Mutations in a minibinder against a bacterial putative metal-dependent hydrolase

Target, the putative metal-dependent hydrolase: MASVLVTDPRRPIGPLELPDPIRASDVARWIDEIEELPSNLRLLASQLEDDQLDVRYREGGWTVRQIVHHMADSHLNAFIRVKWALTEENPVIKDYDDRMWAELPDSTGACIGLSLDMLDTLHARWIELLVALTPTDLASPFQHPESGPTRIDATIGLYAWHGRHHLAQISALAHRQGWMAGAS

Starting binder: SRWRDLSPEDEALLDMFIAKQDAGEPITEEELAALKAFKDEAEAEGEVPDMSDDDFYEWLMLFVRLRRRRRWRLMASSGGFFARFRRRFR

This is the structural model for those sequences.
Amino acid sequence: MASVLVTDPRRPIGPLELPDPIRASDVARWIDEIEELPSNLRLLASQLEDDQLDVRYREGGWTVRQIVHHMADSHLNAFIRVKWALTEENPVIKDYDDRMWAELPDSTGACIGLSLDMLDTLHARWIELLVALTPTDLASPFQHPESGPTRIDATIGLYAWHGRHHLAQISALAHRQGWMAGAS
Amino acid sequence: SRWRDLSPEDEALLDMFIAKQDAGEPITEEELAALKAFKDEAEAEGEVPDMSDDDFYEWLMLFVRLRRRRRWRLMASSGGFFARFRRRFR
């Protein structure tokens, strides 16, 4: 069966799988991944030409440009949600329509350097917050209007995976297209 | 919160704990008592839920290392900036 060996381009690293229970070692590893993401994305993006940024990662999917801007939008929302969970009692956070945001002019057309710079500074502040959280803070709940109850520790895991997920979508496209110099 | 605003004495306690873990050295009864007092204060402030001493020490070790590595990275970055600034604007 040829499909057994084909990775789904929408989920190149598979679905999110969180451990149960979440351990301190899981959270520490996820914080490291979140801290490293902006430099990893910048390195990958530096290997692409400007016109390659406007190629869709799959048929019907986002362009590389839209993915980069989405990561900034998504992680900004995540940072805000963590702050609400720390400062309010089990709040219902506001979701956003990522597909509609990705079609706005700043997502379809803006220089990716804007979002790369945004991620650098956002993640720097985010890490300052995350490394200061106590075990009580990590267990703090909030309500996502679509997916229901969750906790800050699970959210950290989600966004560590989210960064890897989108980085892999871009990397897999670049590989399929033969854009990566020296790639083996 | 004591975790968010560590005193110099707390920093020294945590540095000692990390150093002994890295060296494979046992902590003394006095050192363990200091760590338990640190946990007791965190519990009193609501920073620690119902969790075992072992789980608390695991969290503590991991997060102290994360904070120390973060500070190191920020200091290394700042040093490079000042060096370049002085050469450029003599």

Every effect reported here rests on a prediction model's score for the interface, so structures and outcomes alike were computed, not measured.

Round 1. L62F/L66I, in the binder's third helix, scored below the starting design, which remained the incumbent. Leu62 had packed against target Ala24, Ser25 and Ala28, and Leu66 against target Ala28, Ile31 and Val131. Phe62 lost Ala24, and Ile66 lost Ile31. The bulkier ring or the β-branched isoleucine may have fitted this helical surface less well, but their effects could not be separated.

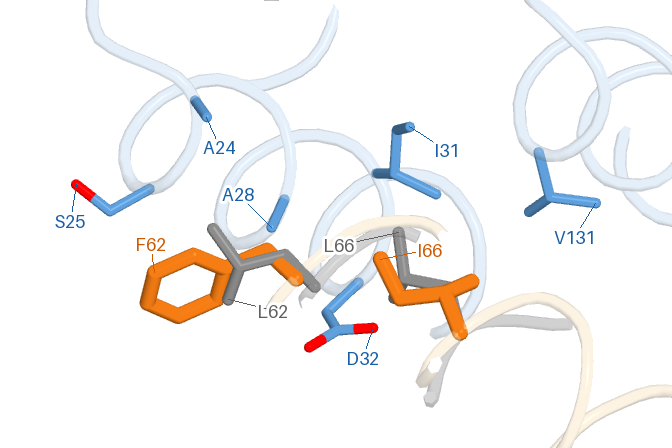
L62F/L66I near target Ala24, Ala28, Ile31 and Val131, with old side chains in gray, new ones in orange and target residues in blue. Dashes in these pictures mark polar contacts in a single prediction; the text counts only contacts that most of the models share.

Round 2. E58M, also in helix 3, was predicted to be deleterious. Glu58 had only grazed target Ser25, and methionine found no lasting contact. Elsewhere, binder Trp3 lost its hydrogen bond to the backbone of target Ala132. Removing the negative charge may have mattered, though the local contacts explained little.

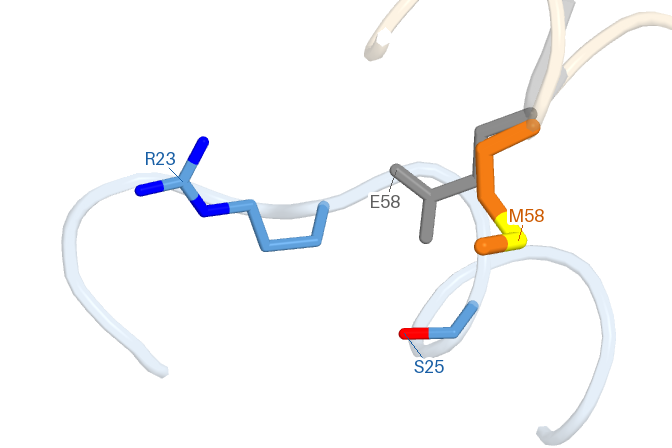
E58M beside target Arg23 and Ser25.

Round 3. D55L/F63R scored far below the incumbent, and the model could not place the binder reliably. In helix 3, Asp55 had lightly brushed target Arg23, while Phe63 had rested on target Ile31, Val131 and Leu138. Burying a charge among those hydrophobic residues was the likelier problem, although the pair did not isolate it.

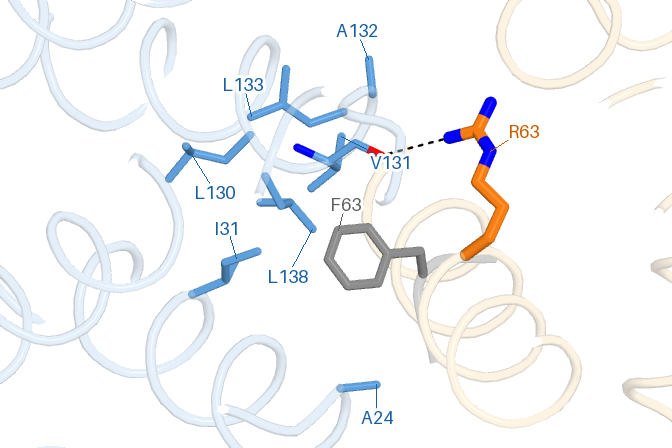
F63R among target Ile31, Val131 and Leu138.

Round 4. F63I alone was markedly inferior by the score and again left the pose uncertain. Isoleucine is hydrophobic too, so the target's Ile31, Val131 and Leu138 patch seemed also to require the size or flat shape of the ring.

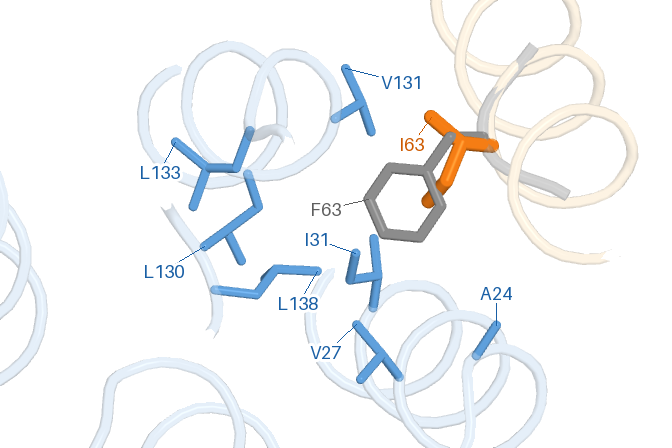
F63I near target Val27, Ile31, Val131 and Leu138.

Round 5. E58H was predicted to be strongly deleterious, with no dependable pose. The glutamate's faint contact with target Ser25 could not account for so large a drop. Both replacements at binder position 58 removed an acid near target Arg23, suggesting an electrostatic contribution.

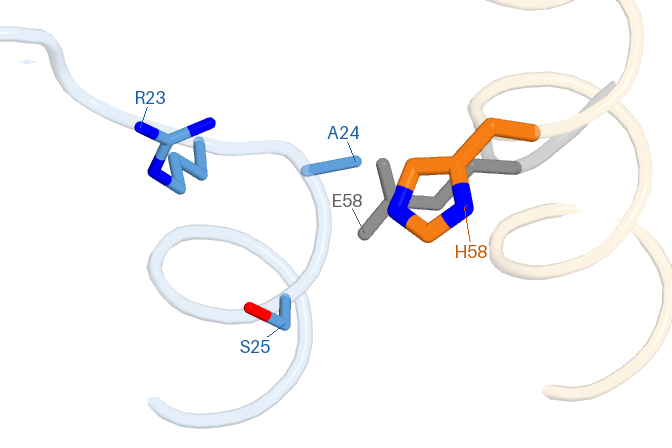
E58H beside target Arg23, Ala24 and Ser25.

Round 6. E47Q, in a binder loop, scored below the incumbent and gave no settled placement. Glu47 had packed on target Thr134 and hydrogen-bonded through its backbone to target Thr134 and Thr136. Glutamine has the same backbone and nearly the same shape, so these contacts did not explain the loss.

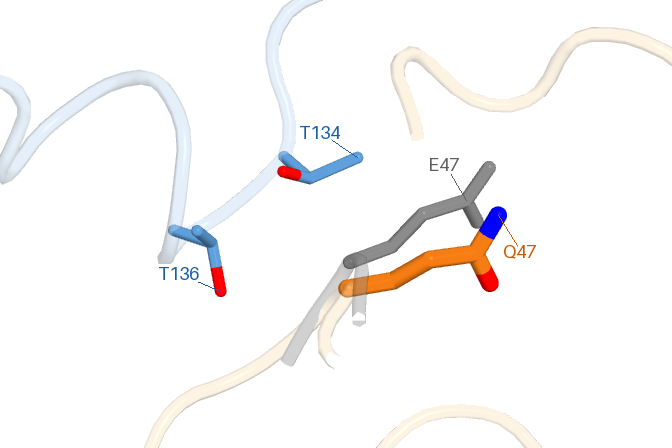
E47Q next to target Thr134 and Thr136.

Round 7. With F63K the score fell far below the incumbent's, and the binder's position was unresolved. A flexible, charged lysine replaced the ring that had covered target Ile31, Val131 and Leu138. Like arginine and isoleucine, it probably could not reproduce that broad nonpolar contact.

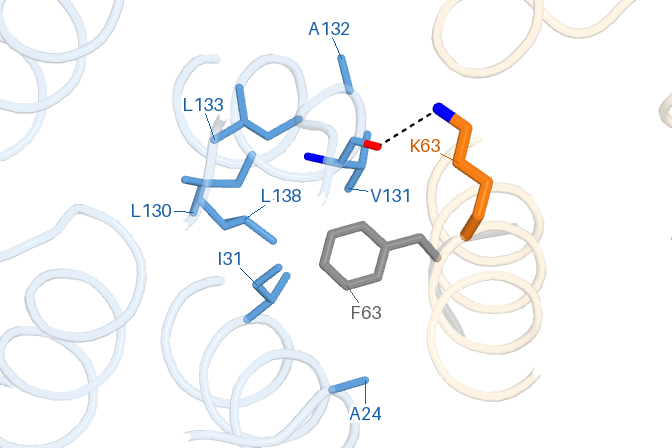
F63K among target Ile31, Val131 and Leu138.

Round 8. W59L/R69Y, both in helix 3, was greatly inferior by the score and yielded no reliable complex. Trp59 had lain against target Thr134 and Pro135, and Arg69 had formed a salt bridge with target Asp32. The pair removed an aromatic surface and a complementary charge, and either could have been responsible.

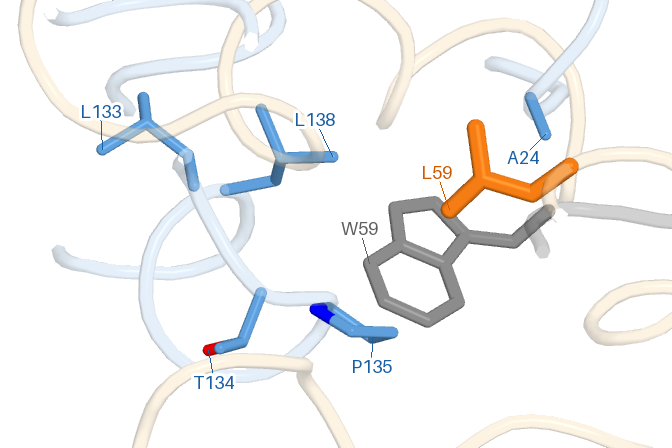
W59L laid onto the earlier design's pose, near target Thr134, Pro135 and Leu138.

Round 9. R70H, in helix 3, was predicted to be beneficial and became the incumbent. Arg70 had made salt bridges with target Glu35 and Glu128 and a hydrogen bond to the backbone of target Ala124. Histidine gave up that backbone bond but hydrogen-bonded to both glutamates, kept the packing on target Ala124, Ile127 and Glu128, and added packing on Glu35. Binder Arg73 also gained a salt bridge with target Glu36. A compact polar ring may have suited the space between the acids better than a long, flexible cation.

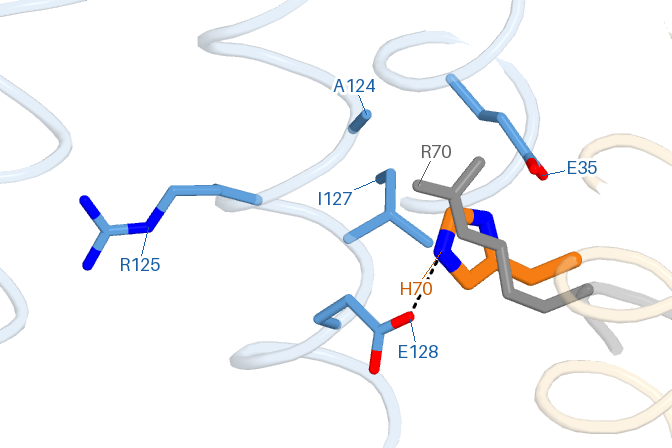
R70H among target Glu35, Ala124, Ile127 and Glu128.

Round 10. E47Y/W59L scored far below the new incumbent, with no trustworthy pose. Both original binder residues had touched the target's Thr134 to Thr136 segment. Leu59 had now appeared in two heavy losses, hinting that an aromatic ring mattered there, but it was never tested alone and Tyr47 could have contributed.

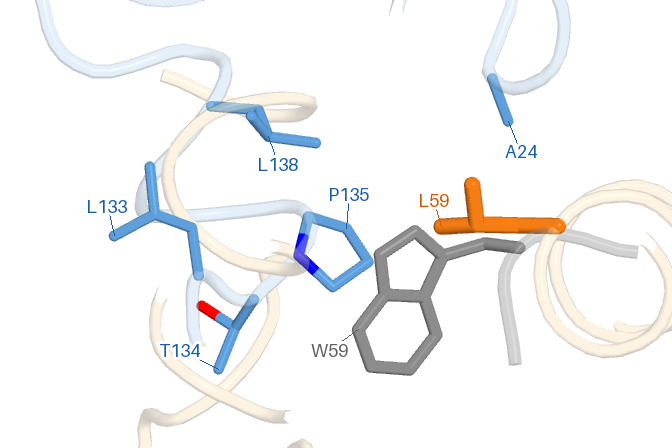
W59L laid onto the earlier design's pose, beside target Ala24, Thr134 and Pro135.

Round 11. W72E proved superior by the score and was carried forward alongside R70H. Neither residue at this helix 3 position made a persistent target contact, so the interface offered no explanation. Glutamate may have favored the binder's own helix by replacing a large hydrophobe and offsetting the surrounding arginines.

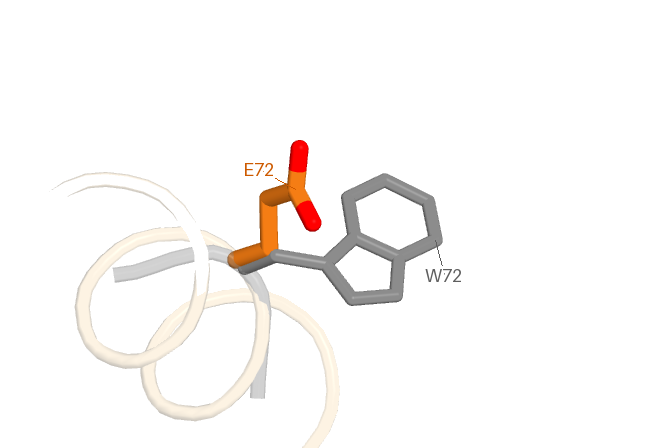
W72E, with no target residue close enough to be drawn.

Round 12. E47T/R67M was predicted to be highly deleterious. Thr47 preserved the loop's contacts with target Thr134 and Thr136, and Met67, in helix 3, packed on target Val131 as arginine had. The losses lay elsewhere: binder Trp3 no longer bonded to target Ala132, binder Arg4 lost its salt bridge with target Asp137, and binder Phe63 left Val131. This suggested a subtle shift of the binder, attributable to neither mutation alone.

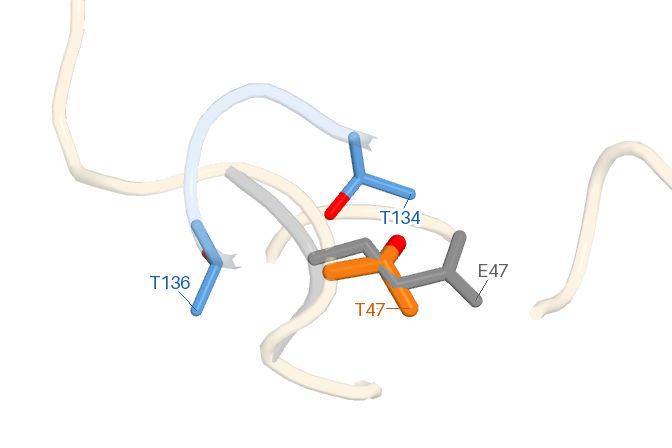
E47T next to target Thr134 and Thr136.

Round 13. R73N, in helix 3, was predicted to be neutral and was not kept. Arg73 had packed on target Glu35 and formed a salt bridge with target Glu36, whereas asparagine hydrogen-bonded to Glu35. A neutral polar contact apparently sufficed at this acidic edge.

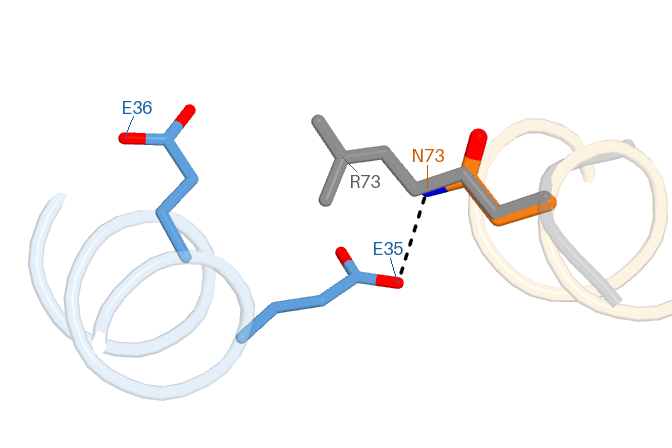
R73N facing target Glu35 and Glu36.

Round 14. W59F/L62A scored above the incumbent and replaced it. Phe59 retained tryptophan's contacts with target Thr134 and Pro135 and also reached target Ala24 and Leu138. Ala62 kept Ala24 but gave up target Ser25 and Ala28. Binder Phe56 gained packing on Pro135 and binder Arg4 on Thr134, while binder Trp3 switched its hydrogen bond from the backbone of target Ala132 to that of Leu133. Binder Phe63 lost target Val131. Two smaller side chains may have let the helix settle closer while keeping a ring at 59, though the credit belonged to the pair.

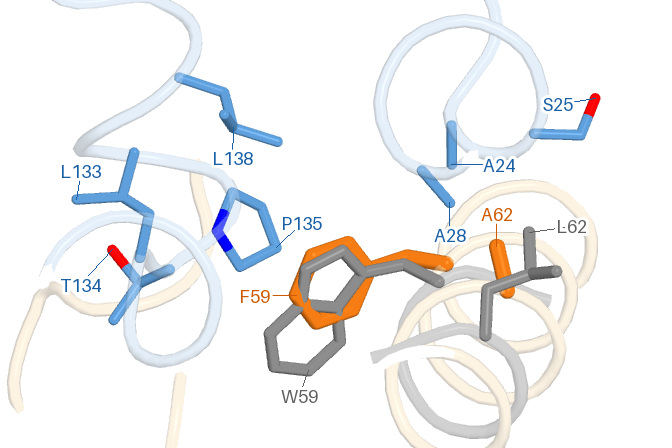
W59F/L62A near target Ala24, Ala28, Thr134, Pro135 and Leu138.

Round 15. F85L, in the binder's fourth helix, scored level with the incumbent and was set aside. Phenylalanine had only skimmed target Thr121, and leucine made no stable contact, consistent with a peripheral position.

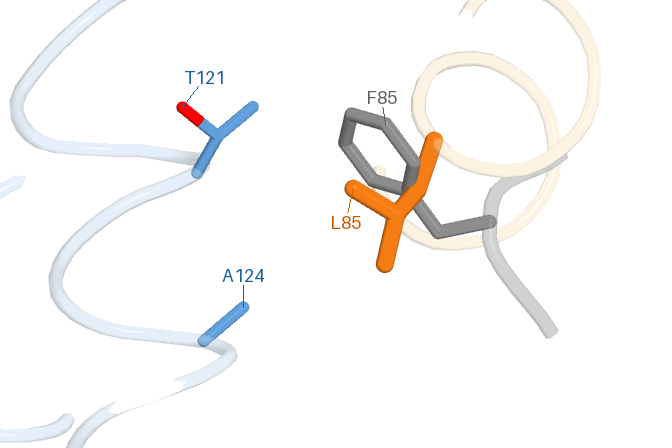
F85L near target Thr121 and Ala124.

Round 16. D55A was neutral by the score and was not adopted. In this incumbent, binder Asp55 had formed a salt bridge with target Arg23, which alanine could not replace. The bridge therefore seemed dispensable, further pointing to F63R as the problem in round 3.

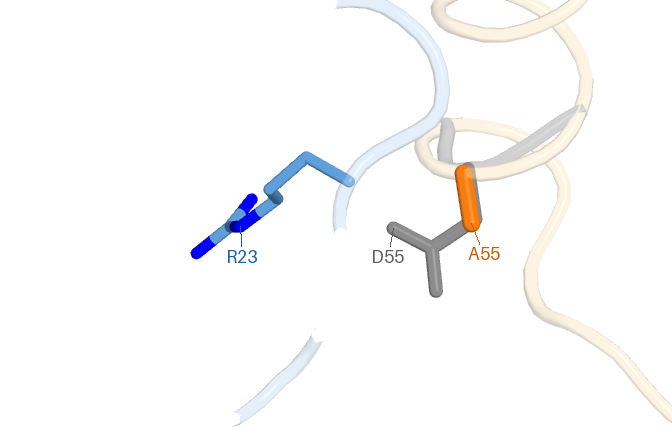
D55A beside target Arg23.

Round 17. F81M, in helix 4, left the score essentially unchanged, and the incumbent stood. Neither side chain engaged the target steadily. Binder His70 lost its packing on target Glu35 at no evident cost.

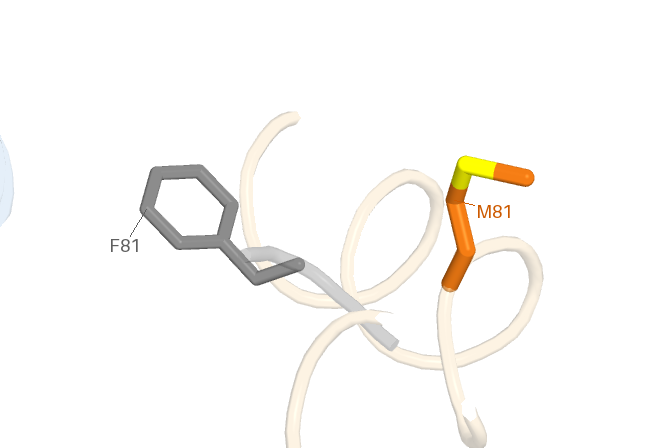
F81M with the old binder laid onto the new pose and no target residue close enough to be drawn.

The best design was the round 14 incumbent, carrying W59F/L62A/R70H/W72E. It scored far above the start, and its interface was predicted with confidence.

Final binder: SRWRDLSPEDEALLDMFIAKQDAGEPITEEELAALKAFKDEAEAEGEVPDMSDDDFYEFLMAFVRLRRRHRERLMASSGGFFARFRRRFR

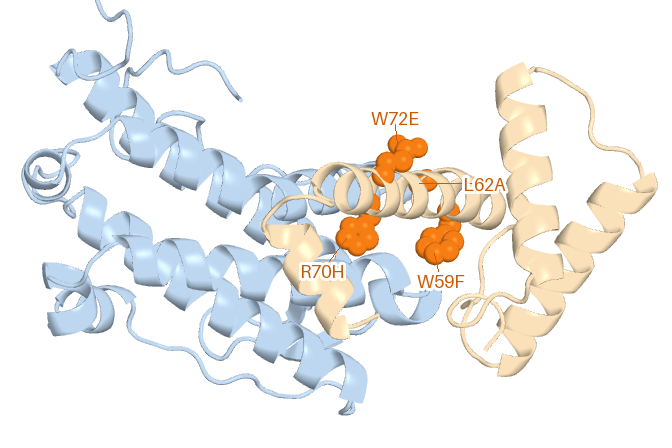
The whole final complex, with the target in pale blue, the binder in pale orange and side chains that differ from the start as orange spheres.

For this target, the predictions favored a binder helix with a hydrophobic center and polar flanks. Binder Phe63, finally resting on target Val27, Ile31 and Leu138, tolerated none of the aliphatic or charged replacements tried. Phenylalanine at binder position 59, against target Ala24, Thr134, Pro135 and Leu138, did best together with a small alanine at 62. Binder Leu66 covered target Ala28, Ile31 and Val131. Variants containing Leu59 or the Phe62/Ile66 pair were disfavored.

Toward the target's acidic Asp32, Glu35, Glu36 and Glu128, the predictions favored hydrogen-bonding or basic partners: histidine at binder position 70, the retained Arg69, and either arginine or asparagine at 73. Binder Glu58, which ended in a salt bridge with target Arg23, was best left alone, whereas Asp55 could become alanine.

Along target Thr134 to Asp137, the favored arrangement kept the backbone hydrogen bonds from binder Gly46 to Val48, the packing of binder Pro49 and Met51, and the salt bridge from binder Arg4. Every variant that replaced binder Glu47 scored lower, including one that also replaced Arg67. Away from the interface, the predictions preferred glutamate to tryptophan at binder position 72 and were indifferent to the changes tried at 81 and 85.